# Fitting a nanobody to a charged patch on an N-acetyltransferase

How do you grip a surface crowded with charges? This site on an N-acetyltransferase from Litoribacter mixes lysines, glutamates and an arginine with a proline, a tyrosine and a stretch of β-strand. Polar groups are comfortable in water, so a binder that covers them has to offer something in return.

The target sequence: MEAITFKRNLDQSNSSIVAVEQEKEVGRIEFSLQSSKLTINHTEVSPEKRGGELAKTLVFKTKELSEEKNIGIESNCPYAKKVLQKEKE

The starting binder, a nanobody of 118 residues: QVQLVQSGGGLVQAGGSLRLSCAASVRISNSYDVGWYRQAPGKQRELVADIDSNGRTDYADSGKGRFTISRDNAKNTVYLQMNRLKPEDTAVYYCHAVNAFGGNIEAWGQGTQVTVSS

Predicted starting complex, target first:
């Protein structure tokens, strides 16, 4: 049972959530954490995870983090920006 | 790198239909989310419909029930079928592709005018 695990690396402007499968990084989302907002800067998944849900999952996990911290979320990454726009009702 | 070429559009009376096409220079299935946006004069560009890399579709309220996005993987083409058009649908329509899996890669089509007369 190889599950993908997600690790948070929180370091202000140099933060990330990385997806790990069988001890290999298979995806990551990079962002800045500030007192009032989280800004996504990059989203990437390995070629073998294309056609799946991993990239979208990384964006959602980052949104969850912003909700936990009670701060806004925005994105400089075009993919994540689109995903976040679609989540607005 | 990715080039999107649009076709379709034009002038149509209210209640009519149009089909917009967006042909990609590279394979878009499994790698790109493709959406249709529109921009009316003096307004911000807004998302109308989206089809993700897995084929899942999503629609803005303004076109829900009237617009259908679809993808023909063999032709590397995405379509927007617009039915029961209203004058408020008048805008320049753009297709947009974004890579779901890496880099900050995106591309925009050249735009096509849709004009709905009352």
């Amino acid at each position: 049972m190889e599950a993908i695990t997600f690790k948070r690396n929180l370091d202000q402007s140099n933060s990330s959530i990385v997806a790990v499968e069988q001890e290999k990084e298979v995806g990551r989302i990079e962002f800045s954490l500030q007192s009032s907002k989280l800004t996504i800067n990059h989203t990437e998944v390995s070629p073998e995870k294309r056609g799946g849900e991993l990239a979208k999952t990384l964006v959602f996990k980052t949104k969850e983090l912003s909700e936990e911290k009670n701060i806004g979320i925005e994105s400089n990454c075009p993919y994540a920006k689109k995903v976040l726009q679609k989540e607005k009702e | 790198q990715v080039q999107l070429v649009q076709s379709g559009g034009g002038l149509v009376q209210a209640g009519g239909s149009l089909r917009l096409s967006c042909a990609a220079s590279v394979r878009i299935s499994n790698s790109y989310d493709v959406g249709w946006y529109r921009q009316a004069p003096g307004k911000q560009r807004e998302l109308v419909a989206d089809i993700d890399s897995n084929g899942r579709t999503d629609y803005a309220d303004s076109g829900k029930g009237r617009f259908t996005i679809s993808r023909d993987n063999a032709k590397n083409t995405v379509y927007l079928q617009m039915n029961r058009l209203k004058p408020e649908d008048t805008a320049v329509y753009y297709c947009h592709a974004v890579n779901a899996f890496g880099g900050n890669i995106e591309a925009w089509g050249q735009g096509t005018q849709v004009t709905v007369s009352s």

Residues are numbered sequentially along each chain, with no antibody numbering scheme. Each mutant is built on the best design so far, the parent sequence, and compared with it. All structures, and all calls on whether binding rises or falls, are computed rather than measured.

## 1. N30D + D50S + E106D

N30D + D50S + E106D in the binder weakens predicted binding. In the parent sequence, Asn30 in CDR1 makes a backbone hydrogen bond to the target's Gly51, Asp50 in CDR2 forms salt bridges with the target's Lys82 and Lys86, and Glu106 in CDR3 rests on its Pro78. The mutant has no reliable docked structure. Removing the charge at position 50 is a plausible cause, though the mutations cannot be separated.

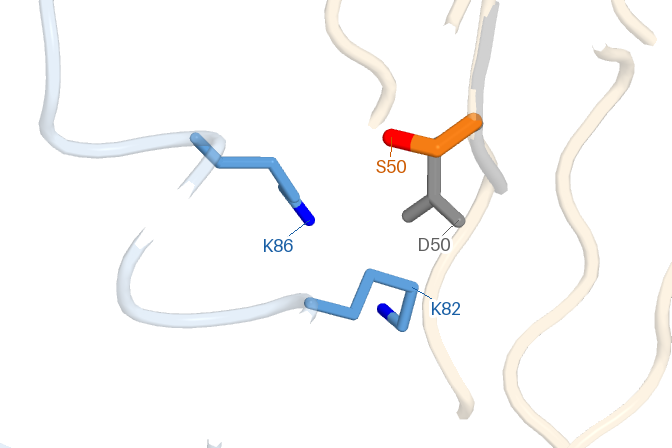
D50S near the target's Lys82 and Lys86, overlaid on the parent's pose, with the old side chain gray, the new one orange and target residues blue. In every panel, a dashed line is a polar contact in that particular model; the text goes by what most predictions agree on, which may be fewer bonds.

## 2. N30G + D58L + F101L

Upon N30G + D58L + F101L, the complex is predicted to form more readily. Gly30 gives up the hydrogen bond to the target's Gly51, and CDR2 position 58 shifts from the target's Lys86 to its Glu89. In CDR3, Leu101 keeps phenylalanine's backbone bond to the target's Val45 and its packing against Val45 and Arg50. The binder's Asp33 also gains a backbone hydrogen bond to Lys82 and a salt bridge to Lys86. No single mutation can take the credit, and all three carry forward.

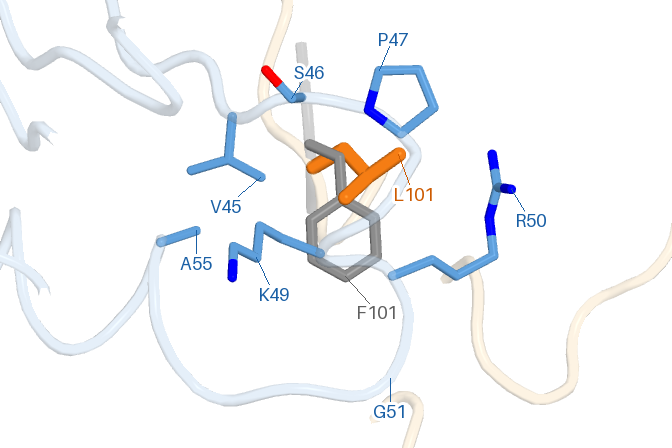
F101L beside the target's Val45, Pro47 and Arg50.

## 3. G102N

If the binder is given G102N, it is expected to bind the target far worse. Gly102 in CDR3 only grazes the target's Thr43, Glu44 and Tyr79, and the mutant cannot be placed with confidence. Glycine allows unusual backbone angles, which this parent's loop may rely on, but such faint contacts explain little.

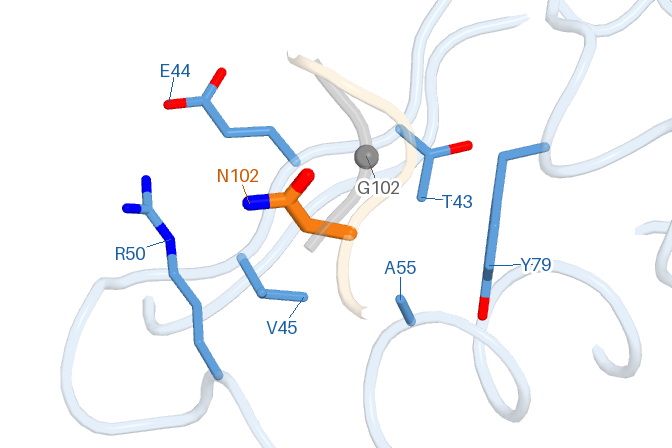
G102N near the target's Thr43, Glu44 and Tyr79.

## 4. G30T

G30T makes predicted binding weaker. Gly30 hardly reaches the target's Arg50 and Gly51, while threonine lies against Arg50. More contact is not automatically better: a β-branched residue may restrict CDR1 without earning much from a flexible arginine. Glycine stays.

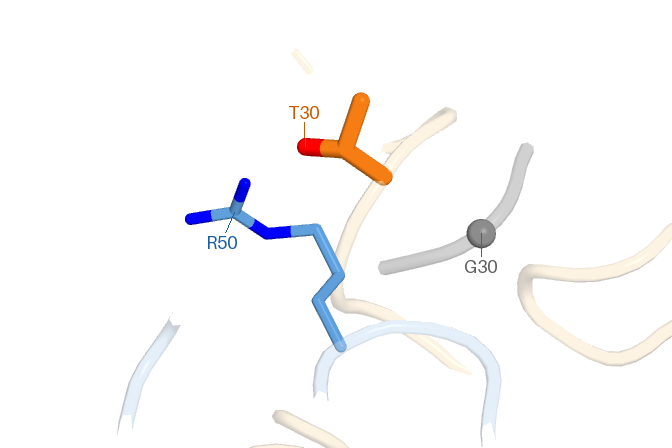
G30T next to the target's Arg50.

## 5. G103E

The computed verdict on G103E is sharply reduced binding. Gly103 in CDR3 pairs backbone to backbone with Thr43 on the target's strand, and the mutant yields no dependable complex. Such a close approach probably leaves little room for a side chain, and the target's Glu44 may also repel an acid.

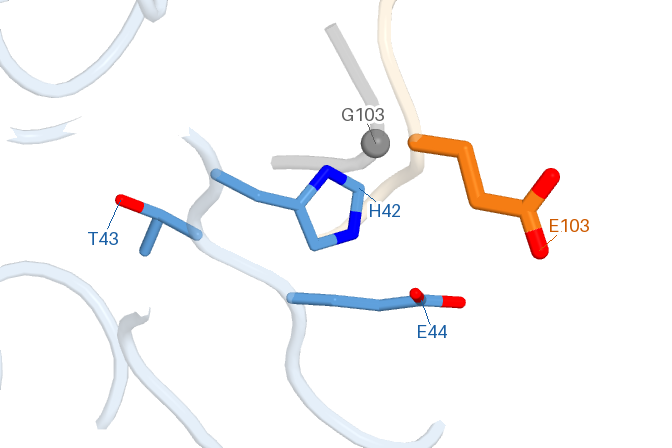
G103E overlaid on the parent's pose beside the target's His42, Thr43 and Glu44.

## 6. D52E

According to the structural model, D52E greatly increases binding. In this parent, Asp52 in CDR2 falls just short of the target's Lys56 and Lys86, whereas glutamate forms salt bridges with both. The charge is the same, so the reach of an extra methylene is the likely advantage. The binder's Asp50 now packs on the target's Lys82, while Asp33 loses its packing and hydrogen bond there. Glu52 joins the parent sequence.

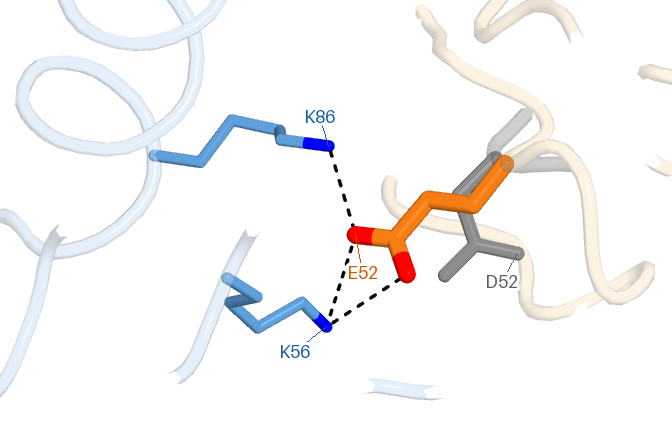
D52E with the target's Lys56 and Lys86.

## 7. G102N

G102N in the binder, now alongside Glu52, severely weakens predicted binding. Gly102 only brushes the target's Thr43, and asparagine again leaves the docking uncertain. No substantial contact at this position accounts for the loss, and the parent sequence is unchanged.

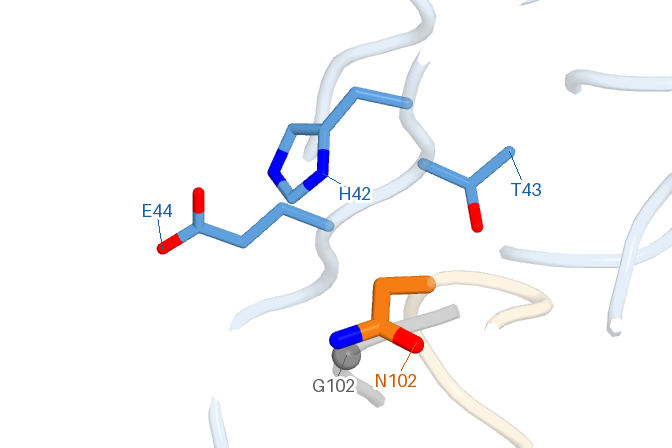
G102N overlaid on the parent's pose near the target's His42, Thr43 and Glu44.

## 8. A100V

Upon A100V, the modelled complex forms much less readily. Both side chains at this CDR3 position sit against the target's Tyr79, but the surroundings change. The binder's Gly103 loses a backbone bond to Tyr79, its Asn104 a hydrogen bond to the target's His42, and its Asp50 the packing on Lys82. Valine's bulk seems to nudge the loop out of place, and new contact between Leu101 and the target's Pro47 does not compensate.

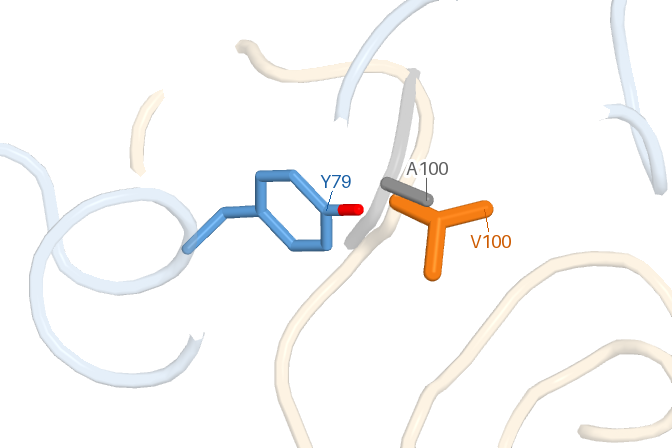
A100V against the target's Tyr79.

## 9. G30H

If the binder is given G30H, it is predicted to bind worse. In this parent, Gly30 makes a backbone hydrogen bond to the target's Gly51, which histidine trades for packing on Arg50. The binder's Leu101 gains contact with Pro47, but Ala100 and Gly103 lose their hold on the target's Tyr79, and Asn104 its bond to His42. As with threonine, a side chain leaning on Arg50 appears to be a poor bargain.

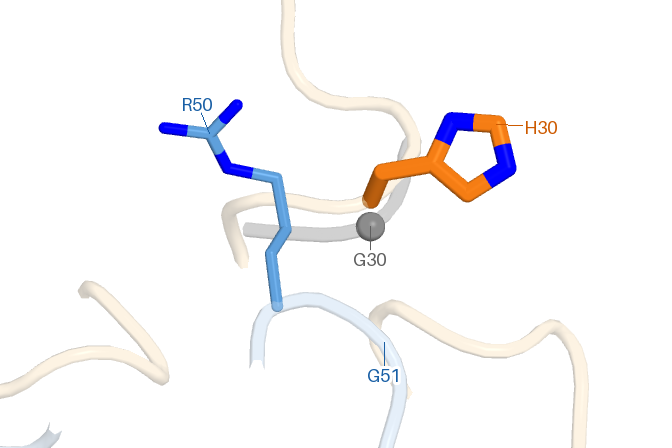
G30H near the target's Arg50 and Gly51.

## 10. R56G + G102F + N104G

R56G + G102F + N104G makes computed binding much weaker. The binder's Arg56 in CDR2 forms a salt bridge with the target's Glu53, despite lying near its Lys56. The binder's Asn104 hydrogen-bonds to the backbone of the target's Asn41 and to His42. The mutant deletes both side chains, puts a large ring where Gly102 skims Thr43, and finds no convincing pose. Any of these changes could be responsible.

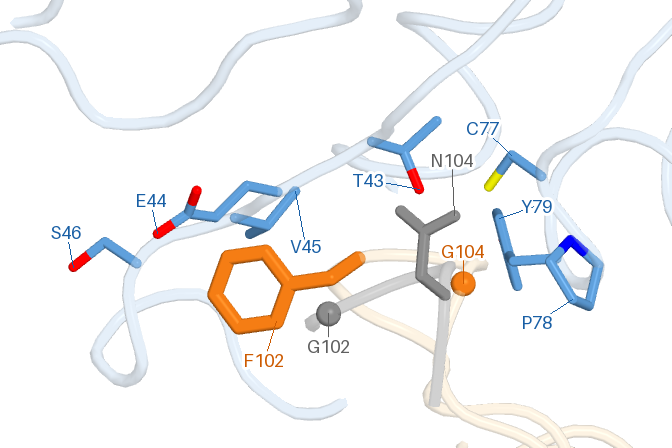
N104G and G102F overlaid on the parent's pose near the target's Thr43, Glu44, Pro78 and Tyr79.

## 11. L58F

The predicted verdict on L58F is improved binding. Leu58 in this parent touches the target's Lys86, while phenylalanine spans Lys86 and Glu89, plausibly because a broad ring can cover the hydrocarbon stems of both. The binder's Tyr37 now packs on Lys82, and its His96 hydrogen-bonds to that lysine.

There are costs: the binder's Asp61 approaches the like-charged Glu89, Gly30 loses its bond to Gly51, Asp33 its salt bridge to Lys86, and Ala100 its packing on Tyr79. Phe58 carries forward.

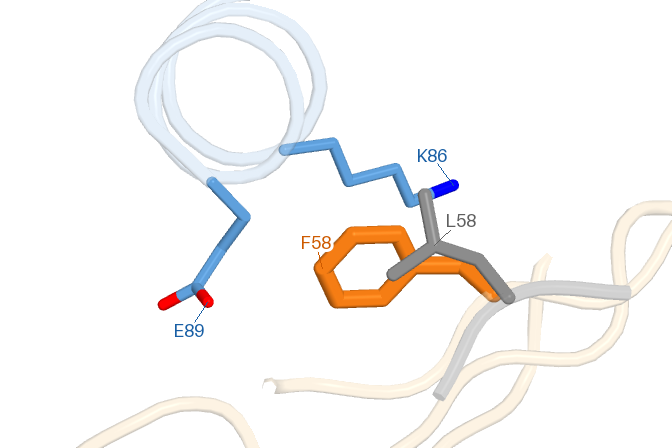
L58F beside the target's Lys86 and Glu89.

## 12. G35Y + D50E + G103T

According to the structural model, G35Y + D50E + G103T greatly decreases binding. The binder's Gly35 lies at the fringe of the target's Lys82, Asp50 already bridges Lys82 and Lys86, and Gly103 pairs with the target's Thr43. Every replacement is larger, and no trustworthy complex emerges. Crowding is a reasonable guess, though its source is unresolved.

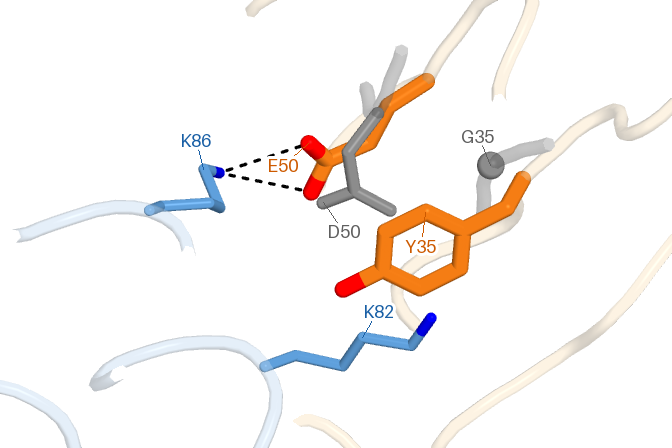
D50E and G35Y near the target's Lys82 and Lys86.

## 13. E52W + L101M + G103S

E52W + L101M + G103S in the binder strongly weakens predicted binding, leaving no credible pose. Tryptophan cannot reproduce Glu52's salt bridges to the target's Lys56 and Lys86. Methionine replaces a leucine nestled against the target's Val45, Pro47 and Arg50, and serine adds a side chain where the backbone meets Thr43. Earlier single mutants make positions 52 and 103 the likelier suspects.

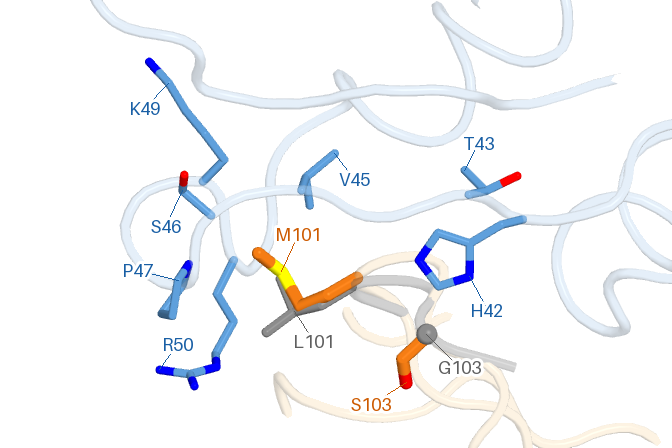
L101M and G103S overlaid on the parent's pose near the target's Thr43, Val45, Pro47 and Arg50.

## 14. S31K + F58I + N104K

Upon S31K + F58I + N104K, the complex is expected to form far less readily. Lys31 in CDR1, like the serine before it, scarcely meets the target's Arg50. Ile58 keeps contact with the target's Lys86 but loses Glu89. Lys104 gives up the hydrogen bond to the backbone of the target's Asn41 and most of the contact with Pro78. These losses seem to outweigh new contacts from the binder's Asp33 to Lys82 and Lys86, and from its Ala60 to Glu89.

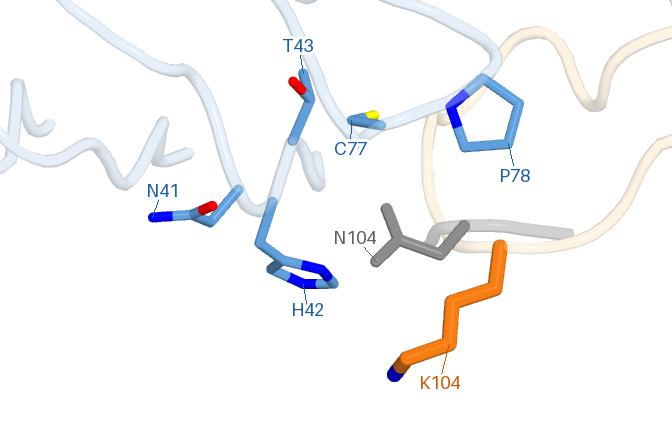
N104K near the target's Asn41, His42 and Pro78.

## 15. V98T + N104H + E106Y

If the binder is given V98T + N104H + E106Y, it is predicted to bind much worse. All three CDR3 residues pack on the target's Pro78 in the parent, with Val98 also touching Tyr79 and Lys82, and Asn104 bonding to Asn41. The mutant's placement is uncertain. A hydroxyl in a greasy contact and bulky rings around the proline could each be to blame.

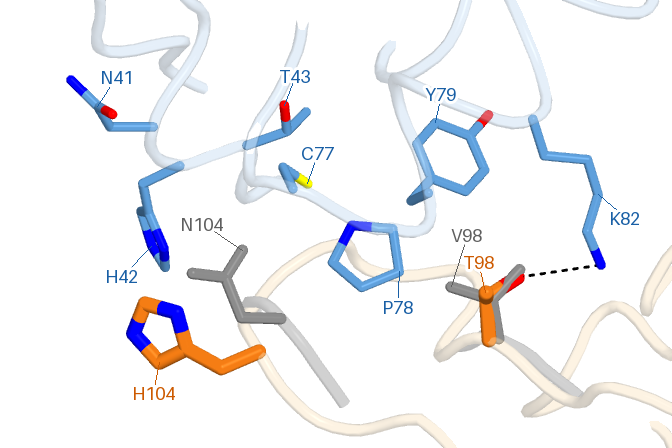
V98T and N104H overlaid on the parent's pose near the target's Pro78, Tyr79 and Lys82.

## 16. G102N

G102N, on the parent containing Phe58, makes predicted binding stronger. Gly102 grazes the target's Thr43, Glu44 and Tyr79, and asparagine is similarly light on His42 and Thr43. The gains lie next door: the binder's Gly103 adds backbone hydrogen bonds to Thr43 and Tyr79, and Asn104 bonds to His42. Leu101 gives up packing on the target's Pro47, and Asn104 on Pro78.

This mutation fared badly in both earlier parents. Phe58 may seat the binder so that the loop can accept asparagine, but the contacts do not establish why. Asn102 is kept.

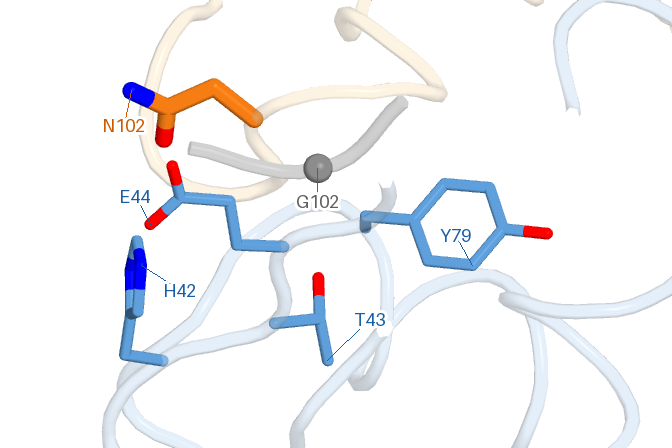
G102N near the target's His42, Thr43, Glu44 and Tyr79.

## What this target wants from a binder

The best design is mutant 16, carrying N30G + D52E + D58F + F101L + G102N. It has a confidently modelled interface and is predicted to bind far better than the starting nanobody.

Its sequence: QVQLVQSGGGLVQAGGSLRLSCAASVRISGSYDVGWYRQAPGKQRELVADIESNGRTFYADSGKGRFTISRDNAKNTVYLQMNRLKPEDTAVYYCHAVNALNGNIEAWGQGTQVTVSS

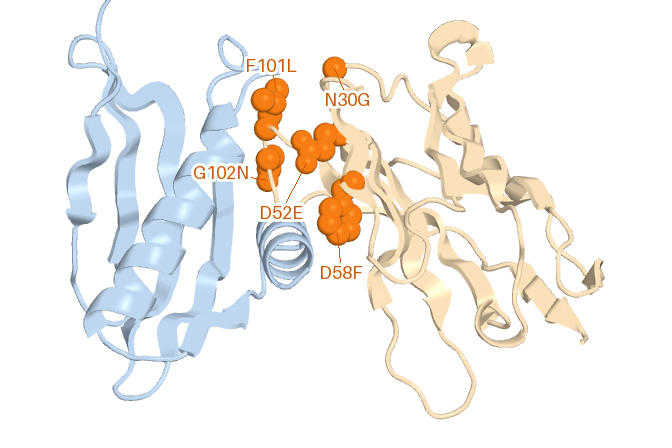
The final complex, with the target pale blue, the binder pale orange and side chains that differ from the start as orange spheres.

The predictions favor acids that reach the target's lysines: Asp50 for Lys82 and Lys86, and the longer Glu52 for Lys56 and Lys86. The binder's Asn54 and Arg56 supply polar partners for the target's Glu53. An aromatic at binder position 58 covers Lys86 and Glu89, with Tyr37, Leu47 and His96 adding contacts along the same target helix.

In CDR3, the models favor close backbone pairing with the target's strand, through Leu101 to Val45 and Gly103 to Thr43. Hydrophobic Val98 and the side chain of Glu106 rest on the target's Pro78, while Asn104 offers hydrogen bonds to Asn41 and His42. Asparagine at binder position 102 is favored only in the Phe58 background.

The predictions argue against added bulk at binder positions 30 and 100, and against replacing Gly103. Removing the acids at 50 or 52, or replacing Asn104, also looks risky, though that evidence comes only from combined mutations.